# A nanobody against the glycine cleavage system H protein of Devosia aurantiaca

The target was the H protein of the glycine cleavage system from Devosia aurantiaca, a member of a family of small lipoyl-carrying proteins.

Target sequence: MTTKFTQDHEYIRIEGSTGIVGITNYAQEQLGDIVFVELPAVGTVLKKGDEAAVVESVKAASEIYAPVSGEVVEVNSLLTDAPGTLNSDAENTGWMFKIAISEASEIEKLLDADGYAELTL

The site lay across several strands and adjoining loops. It combined acidic residues, notably Glu38, Glu51 and Glu63, with nonpolar ones such as Phe36, Ala53 and Val54. The binder was a 122-residue nanobody, numbered sequentially along its chain rather than by an antibody scheme.

Starting design: QVQLQESGGGLVQAGGSLRLSCAASGRISKIRALGWFRQAPGKEREFVAAVKRLSGDTYNADSVKGRFTISRDNAKNTVSLQMNSLKPEDTAVYYCAASRDYEFIEGNIDYWGQGTQVTVSS

Predicted complex (target, then binder):
Amino acid sequence: MTTKFTQDHEYIRIEGSTGIVGITNYAQEQLGDIVFVELPAVGTVLKKGDEAAVVESVKAASEIYAPVSGEVVEVNSLLTDAPGTLNSDAENTGWMFKIAISEASEIEKLLDADGYAELTL
Amino acid sequence: QVQLQESGGGLVQAGGSLRLSCAASGRISKIRALGWFRQAPGKEREFVAAVKRLSGDTYNADSVKGRFTISRDNAKNTVSLQMNSLKPEDTAVYYCAASRDYEFIEGNIDYWGQGTQVTVSS
Repeated sequence: MTTKFTQDHEYIRIEGSTGIVGITNYAQEQLGDIVFVELPAVGTVLKKGDEAAVVESVKAASEIYAPVSGEVVEVNSLLTDAPGTLNSDAENTGWMFKIAISEASEIEKLLDADGYAELTL
Repeated sequence: QVQLQESGGGLVQAGGSLRLSCAASGRISKIRALGWFRQAPGKEREFVAAVKRLSGDTYNADSVKGRFTISRDNAKNTVSLQMNSLKPEDTAVYYCAASRDYEFIEGNIDYWGQGTQVTVSS
């Protein structure tokens, strides 16, 4: 089980050919109280870097970009009803969407945990 | 930066149908919603229908609920308005609109199309 990161504070946890995408604890701390989430439609075909979702806090709105190319196969509807789950548990129950990865080589270009930790210093 | 081009307007008999289309081009990143407003002669421009760009969730004005259906095709960056059971009071210029805000009201619209005329005869 491998977790990779983007420079935009998204994570992707790899489970077979599926990636579970969300935001890091660092990101939710920077955003503050999250009050709204728009998730992609299941079946959406994304390319790496496409806008996939939006998170809005009392301070700001932030776009969530696809860390890899693929098709959205599941979304976490809990976040629509309870967006504060991103503040309390972003990296577990606060996952945002699952992507069926279409270009596995893109994973190798993402940050590992050490590289991401240096980004947030 | 975003260009909106409507098509599909025209003359139709009451009870008939039309399908409007709007092609969005340019920098569509950060657009939250797309949709339609209309303006009859001598009237203020009014909301008709909108769709969220990422989720595809839709909403309609009460006056067209059940008769008009908005849909989107993200691959082609197009938004369509299927208008059924048309009435003479639906006669108006229909404008495609795009907003960087989820609240789809006239004051929040960032980009407007040129408009397409729909005329419903009795």

Nothing was tested at the bench: all structures and effects on binding here were computed. A script chose the mutations, applying each set to the best design so far.

## The loop periphery and the CDR3 tyrosine

The first step changed the binder's serine 29 to asparagine and aspartate 57 to serine. Ser29, in CDR1, only grazed the target's Glu51, and Asp57, in CDR2, made no lasting contact. Owing to this pair, the predicted complex weakened sharply, and the starting design was kept. No reliable pose emerged, a result that such sparse contacts did not explain.

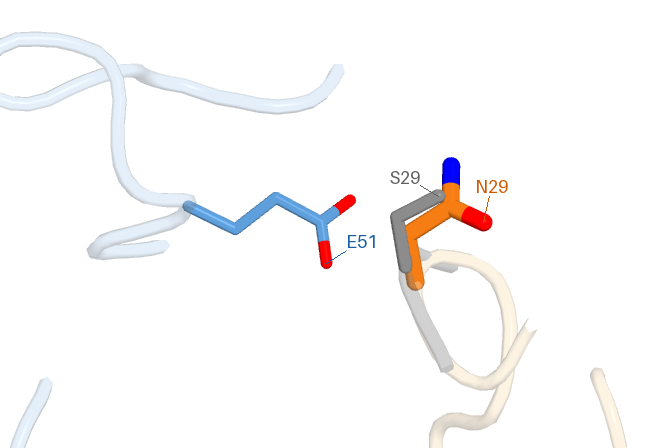
Serine 29 to asparagine near the target's Glu51, with the old side chain in gray, the new one in orange and target residues in blue. Throughout, dashed lines are the polar contacts of just the one model drawn; the text follows the consensus of the predictions, so the two can differ.

The next step changed tyrosine 102 to isoleucine in CDR3. The tyrosine lay against the target's Phe36, Glu38 and Val54 and hydrogen-bonded to Glu38. The mutation seemed to diminish predicted affinity greatly and was dropped. The model could not place the variant with confidence. Isoleucine kept the nonpolar character but offered neither a flat ring nor a hydroxyl, so it probably could not both cover the patch and engage the carboxylate.

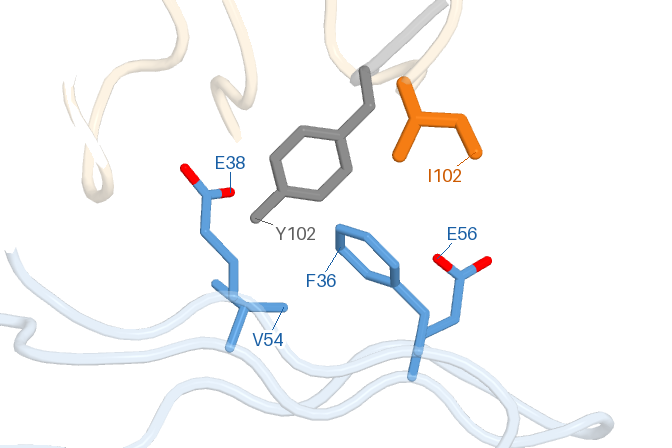
Tyrosine 102 to isoleucine, with the target's Phe36, Glu38, Val54 and Glu56.

## CDR2 and the supporting positions

Three binder mutations followed: alanine 33 to valine, lysine 52 to threonine and leucine 54 to isoleucine. Ala33 had no stable contact, while Lys52 rested on the target's Glu38. Leu54 packed against the target's Glu38, Glu51 and Ala53 and shared a main-chain hydrogen bond with Ala41. In this variant, predicted recognition of the target was about equal to that of the starting design, which stayed in place.

Val33 made no steady contact, and Thr52 hydrogen-bonded to Glu38. Ile54 lay against the target's Glu38, Pro40, Ala52 and Ala53, but without the bond to Ala41. Gains and losses may have cancelled.

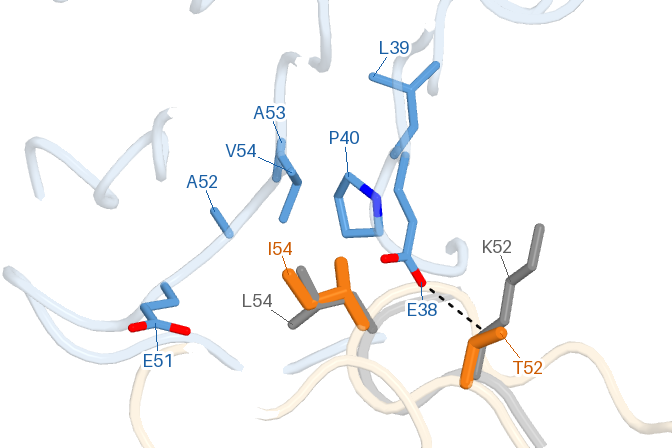
Leucine 54 to isoleucine and lysine 52 to threonine, with target residues including Glu38, Pro40, Glu51 and Ala53.

The following step made only the change of alanine 33 to valine, at a CDR1 position with no regular target contact. For this variant, the computed strength of binding grew, and it became the best design so far. Valine had no steady contact either, so the benefit was presumably indirect. A larger, branched side chain may have steadied the loop next to the binder's Arg32.

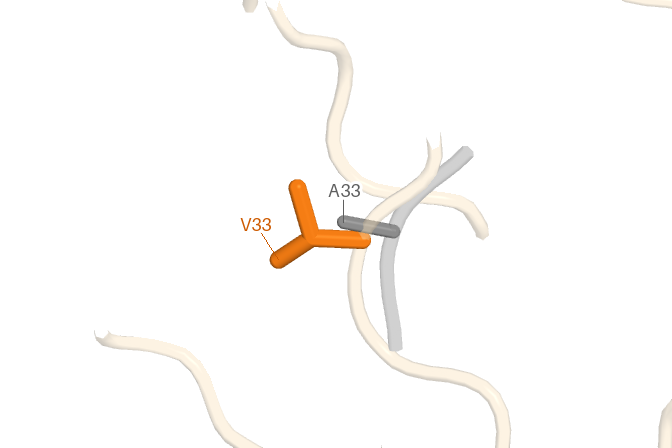
Alanine 33 to valine, with no target residue near enough to be drawn.

On the Val33 design, lysine 52 to leucine was paired with aspartate 110 to alanine. Lys52 leaned on the target's Glu38, whereas Asp110, in CDR3, had no persistent contact. With both introduced, the predicted verdict was severe impairment, and neither was kept. There was no dependable pose to inspect. Removing a positive charge beside a glutamate could have mattered, but the pair did not isolate that effect.

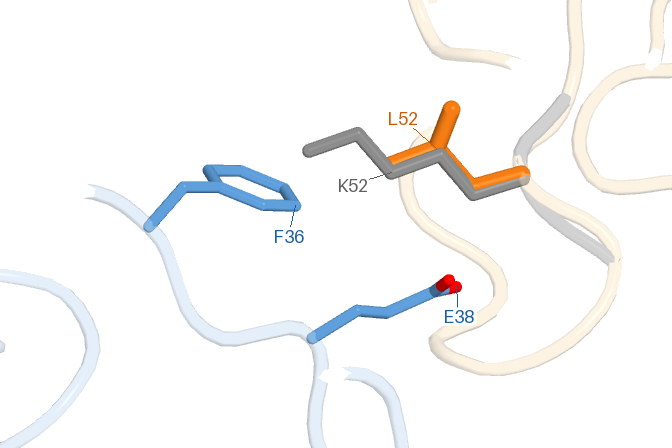
Lysine 52 to leucine, overlaid on the earlier pose beside the target's Phe36 and Glu38.

The next step repeated lysine 52 to leucine and aspartate 110 to alanine and added arginine 53 to lysine. Besides the contact of Lys52 with the target's Glu38, this involved the salt bridge from Arg53 to the target's Glu51. In terms of predicted binding, the trio was a long step backward from the best design so far and was discarded. Its pose was again uncertain, so whether lysine could maintain the bridge remained open.

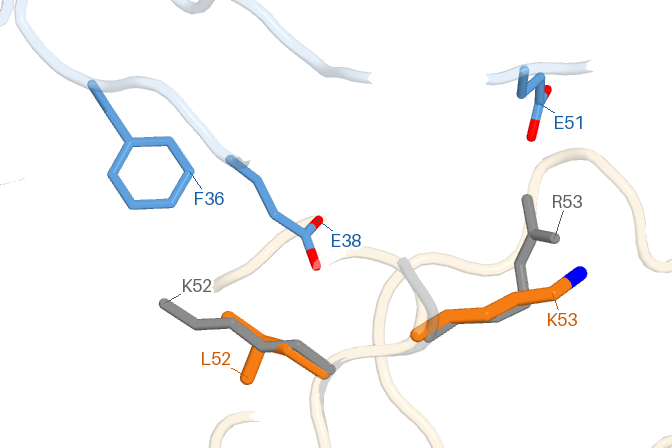
Lysine 52 to leucine and arginine 53 to lysine, overlaid on the earlier pose with the target's Phe36, Glu38 and Glu51.

Arginine 53 to lysine was then combined with glycine 107 to glutamate. The arginine paired with the target's Glu51, and the CDR3 glycine had no consistent contact. Owing to these mutations, the modelled complex weakened, and the Val33 design stood.

Lys53 lost the bridge and merely brushed Glu38, while Glu107 found no steady partner. The binder's Leu54 picked up packing against the target's Glu51 and Ala52. The missing bridge was a plausible cause in this setting, as was added negative charge near an acidic site.

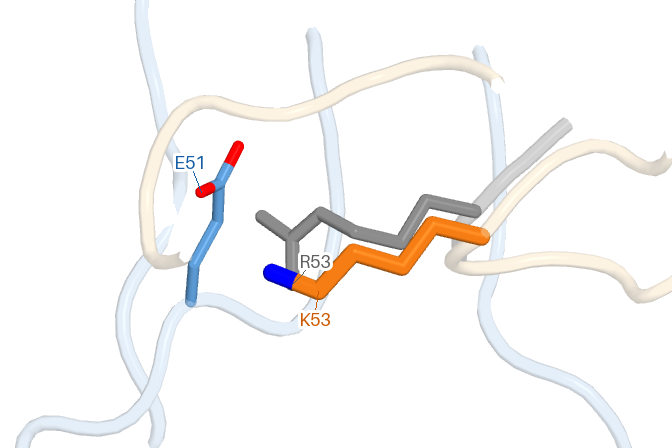
Arginine 53 to lysine, with the target's Glu51.

## The contacts around Val54, Glu63 and Glu38

A single mutation in CDR1 took arginine 32 to methionine. Arg32 packed against the target's Val54 and formed a salt bridge with Glu63. The change seemed to diminish computed affinity drastically and was not retained. No convincing pose was found. Methionine preserved a long, flexible chain but no charge, which suggested that pairing with Glu63 was the arginine's main contribution.

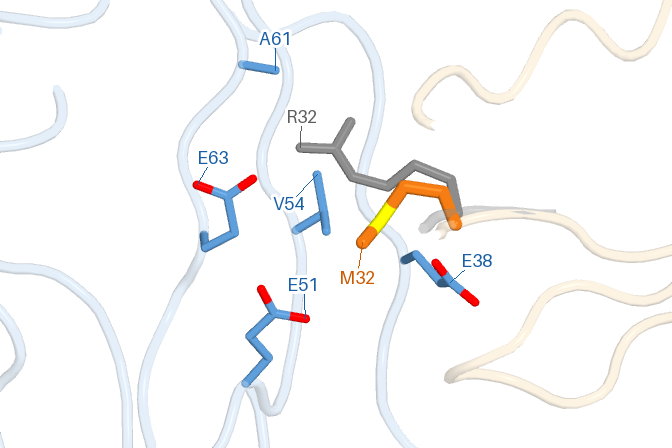
Arginine 32 to methionine, overlaid on the earlier pose with target residues including Val54, Ala61 and Glu63.

Next came lysine 52 to asparagine with tyrosine 102 to leucine. Both old residues touched the target's Glu38, and the tyrosine also covered Phe36 and Val54. In this variant, predicted recognition was far poorer than in the best design so far, and the pair was set aside. The binder had no well-defined placement. The result echoed that of isoleucine at 102, although the asparagine may have contributed.

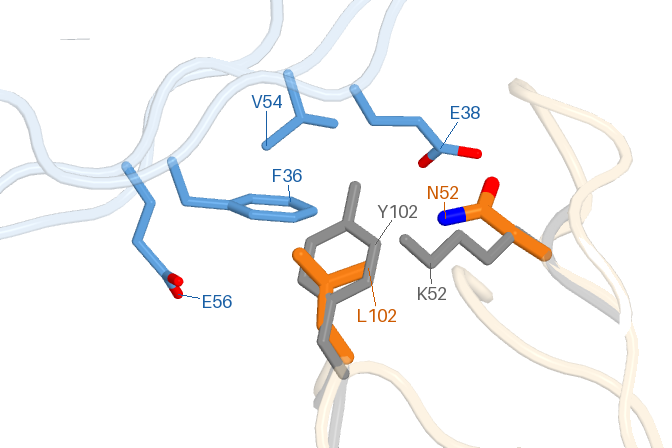
Tyrosine 102 to leucine and lysine 52 to asparagine, overlaid on the earlier pose with the target's Phe36, Glu38, Val54 and Glu56.

Another step joined leucine 54 to histidine with tyrosine 102 to phenylalanine. Leu54 packed against the target's Glu38 and Ala53, with backbone hydrogen bonds to Glu38 and Ala41. Tyr102 still supplied its packing and its hydrogen bond to Glu38. For this variant, the expected strength of binding shrank greatly, so nothing was carried forward. The pose was unresolved. Phenylalanine lacked the hydrogen-bonding hydroxyl, and histidine put a polar ring where an aliphatic chain had fitted; either could have been responsible.

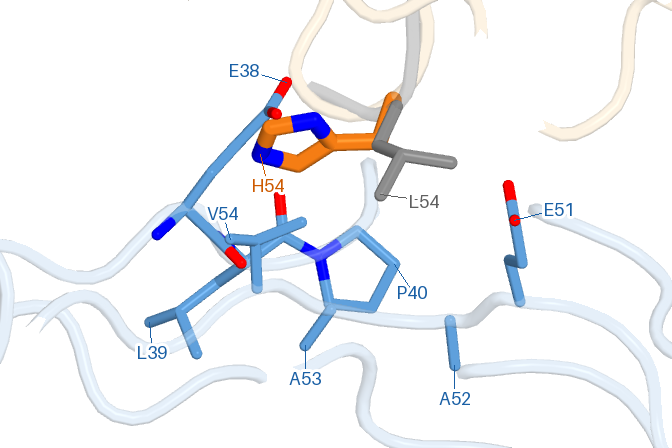
Leucine 54 to histidine, overlaid on the earlier pose with target residues including Glu38, Pro40, Glu51 and Ala53.

The next set was arginine 32 to leucine, arginine 53 to lysine and tyrosine 102 to valine. The arginines bridged to the target's Glu63 and Glu51, respectively, and the tyrosine spanned Phe36, Glu38 and Val54. With these introduced, the model's verdict was heavy impairment, and the set was rejected. It gave no trustworthy pose, probably because the charge at 32 and the tyrosine ring disappeared together.

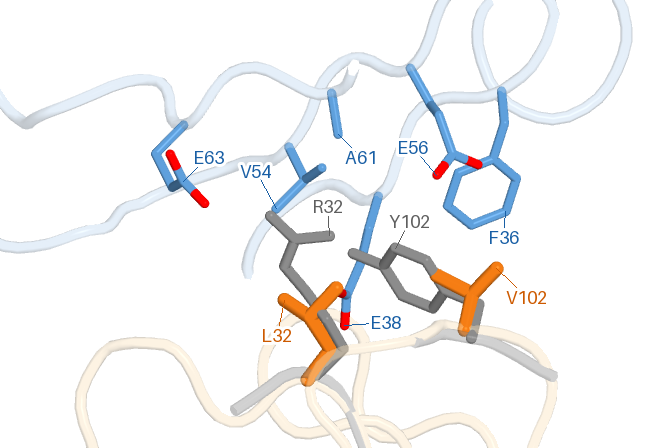
Arginine 32 to leucine and tyrosine 102 to valine, overlaid on the earlier pose with target residues including Phe36, Glu38, Val54 and Glu63.

## CDR1 and CDR2 along Glu38 and Glu51

Serine 29 to lysine, leucine 34 to tyrosine and lysine 52 to valine were tried together. Ser29 skimmed the target's Glu51, Leu34 had no stable contact, and Lys52 lay against Glu38. In terms of computed binding, this was a major step backward, leaving the best design so far unchanged. The variant could not be positioned reliably, and the old contacts pointed to no single cause.

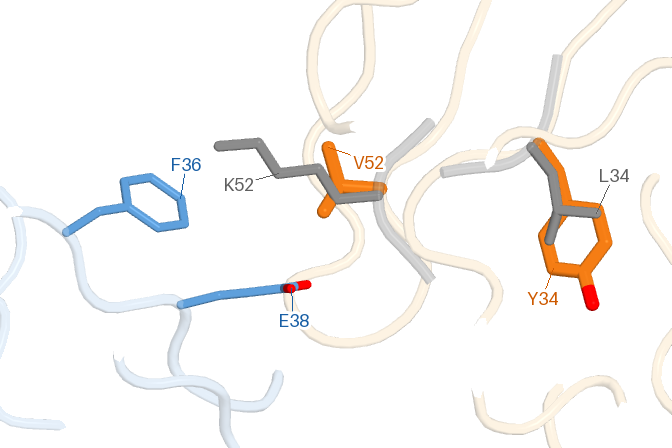
Lysine 52 to valine and leucine 34 to tyrosine, with the target's Phe36 and Glu38.

The following step changed serine 29 to glutamate, leucine 54 to proline and serine 55 to asparagine. Ser29 was barely in reach of the target's Glu51. Leu54 and Ser55 both packed and hydrogen-bonded against Glu38, and Leu54 also bonded to the Ala41 backbone. Owing to this set, the predicted complex weakened severely, and it was abandoned. No firm pose remained. Proline has no amide hydrogen and restricts the backbone, so it may have disrupted those bonds, while Glu29 may have repelled Glu51.

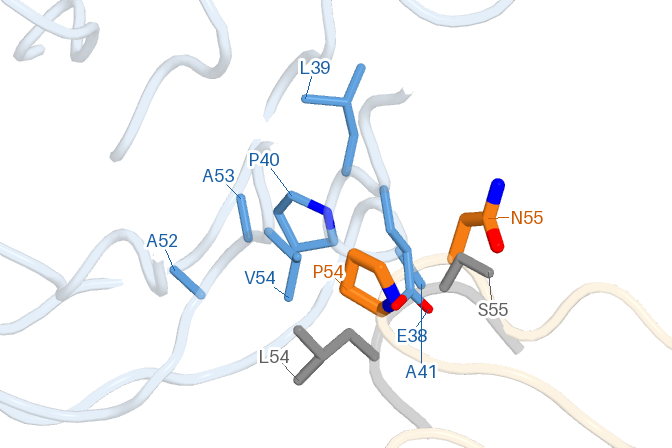
Leucine 54 to proline and serine 55 to asparagine, overlaid on the earlier pose with target residues including Glu38, Pro40 and Ala41.

Then came lysine 30 to glycine, lysine 52 to leucine and arginine 53 to lysine. Lys30 hydrogen-bonded through its backbone to the target's Glu51 and packed against Glu63. Lys52 touched Glu38, and Arg53 bridged to Glu51. The combination seemed to enhance predicted affinity and became the best design so far, with Val33 retained.

Gly30 kept the backbone bond but gave up the Glu63 contact. Leu52 packed on Glu38, Lys53 held the bridge to Glu51, and the binder's Ser29 gained a hydrogen bond to Glu51. Glycine may have let CDR1 settle around that glutamate, though it was never tested alone. Leu52 and Lys53 had both appeared in poorer variants, so their effects evidently depended on the accompanying mutations.

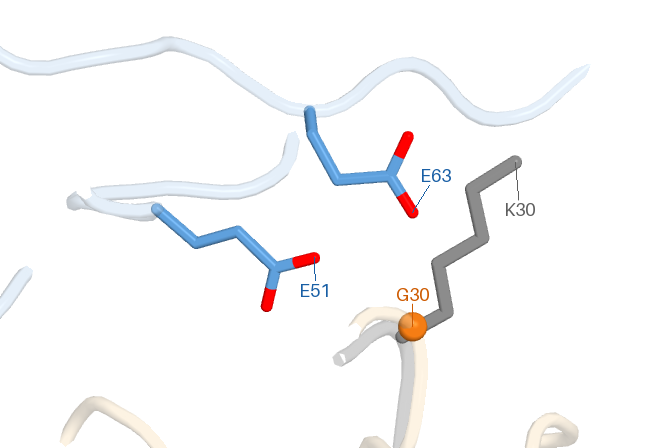
Lysine 30 to glycine, with the target's Glu51 and Glu63.

## The loop bases and the central contacts

On that design, leucine 34 to phenylalanine was paired with aspartate 110 to alanine. Neither old residue had a lasting target contact. In this variant, predicted recognition improved over the best design so far, and both mutations were carried forward.

Neither new residue made steady contact, so the interface offered no direct explanation. Phe34 may have supported the loops from within, and Ala110 removed a negative charge from a binder facing an acidic site. Ala110 had also been in two much poorer variants, however, and could not be credited alone.

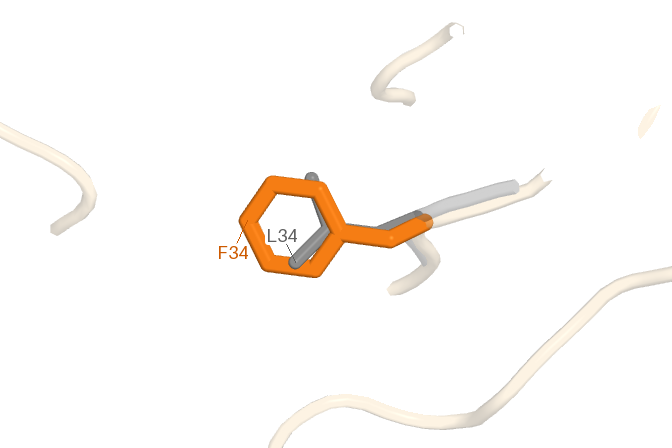
Leucine 34 to phenylalanine, with no target residue within drawing range.

Arginine 32 to tyrosine was next combined with tyrosine 102 to phenylalanine. Arg32 bridged to the target's Glu63, while Tyr102 packed against Phe36, Glu38 and Val54 and hydrogen-bonded to Glu38. For this variant, the modelled strength of binding shrank steeply, and the pair was dropped. No credible pose was obtained. Two aromatic rings apparently could not make up for the lost charge and hydroxyl.

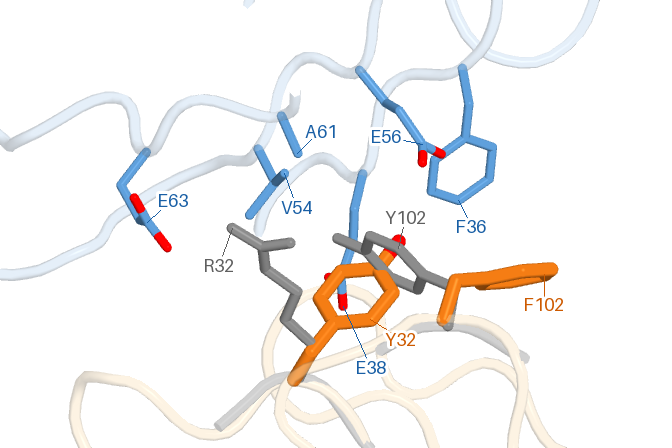
Arginine 32 to tyrosine and tyrosine 102 to phenylalanine, overlaid on the earlier pose with target residues including Phe36, Glu38, Val54 and Glu63.

A step in CDR2 changed lysine 53 to histidine, leucine 54 to methionine and serine 55 to isoleucine. Lys53 paired with the target's Glu51. Leu54 packed against the target's Glu38, Glu51 and Ala53 and made backbone bonds to Glu38 and Ala41, while Ser55 hydrogen-bonded to Glu38. With all three introduced, the predicted verdict was marked impairment, and none was kept. The pose could not be established. A mostly uncharged histidine and the loss of the serine hydroxyl plausibly weakened the hold on both glutamates.

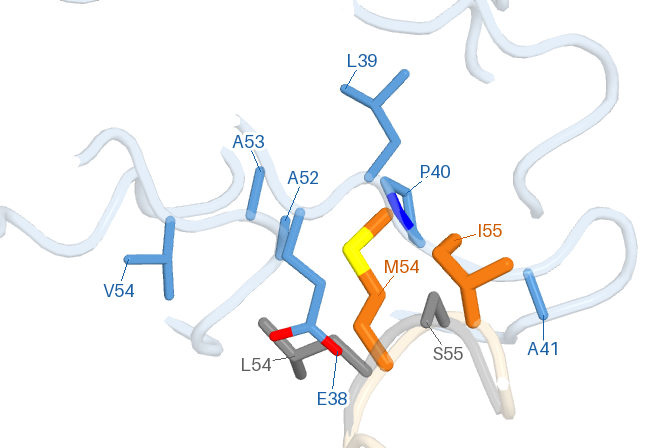
Leucine 54 to methionine and serine 55 to isoleucine, overlaid on the earlier pose with target residues including Glu38, Pro40 and Ala41.

## The resulting design and what the site favored

The best design overall carried Gly30, Val33, Phe34, Leu52, Lys53 and Ala110. It was predicted to bind far better than the start, with a confidently modelled interface.

Final design: QVQLQESGGGLVQAGGSLRLSCAASGRISGIRVFGWFRQAPGKEREFVAAVLKLSGDTYNADSVKGRFTISRDNAKNTVSLQMNSLKPEDTAVYYCAASRDYEFIEGNIAYWGQGTQVTVSS

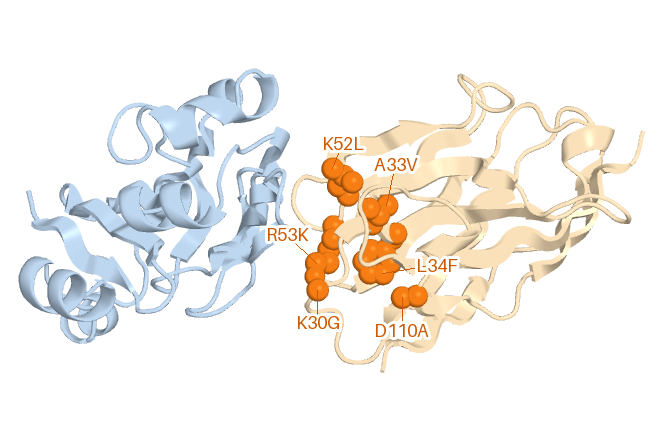
The whole final complex, with the target in pale blue, the binder in pale orange and side chains that differ from the start as orange spheres.

The predictions favored a binder that answered all three of the target's contacted glutamates. Glu63 was best met by arginine at binder position 32. Glu51 took a positive side chain at 53, arginine or lysine depending on context, plus a backbone hydrogen bond from 30, where glycine sufficed. Glu38 was held by hydrogen bonds from the binder's Ser55, Tyr102 and Leu54 backbone, with Leu52 packed against it.

For packing, the predictions favored tyrosine at 102 over the target's Phe36 and Val54. At binder position 54 they favored leucine, lying against the target's Ala53 with its backbone bonded to Ala41; isoleucine was tolerated in one combination. Away from direct contact, valine at 33 helped alone, and Phe34 with Ala110 helped as a pair.

The changes to avoid, on these predictions, were neutral residues at 32 and replacements of Tyr102. Histidine, proline or methionine at 54 and replacements of Ser55 or Ser29 also appeared only in much poorer variants, though always alongside other mutations.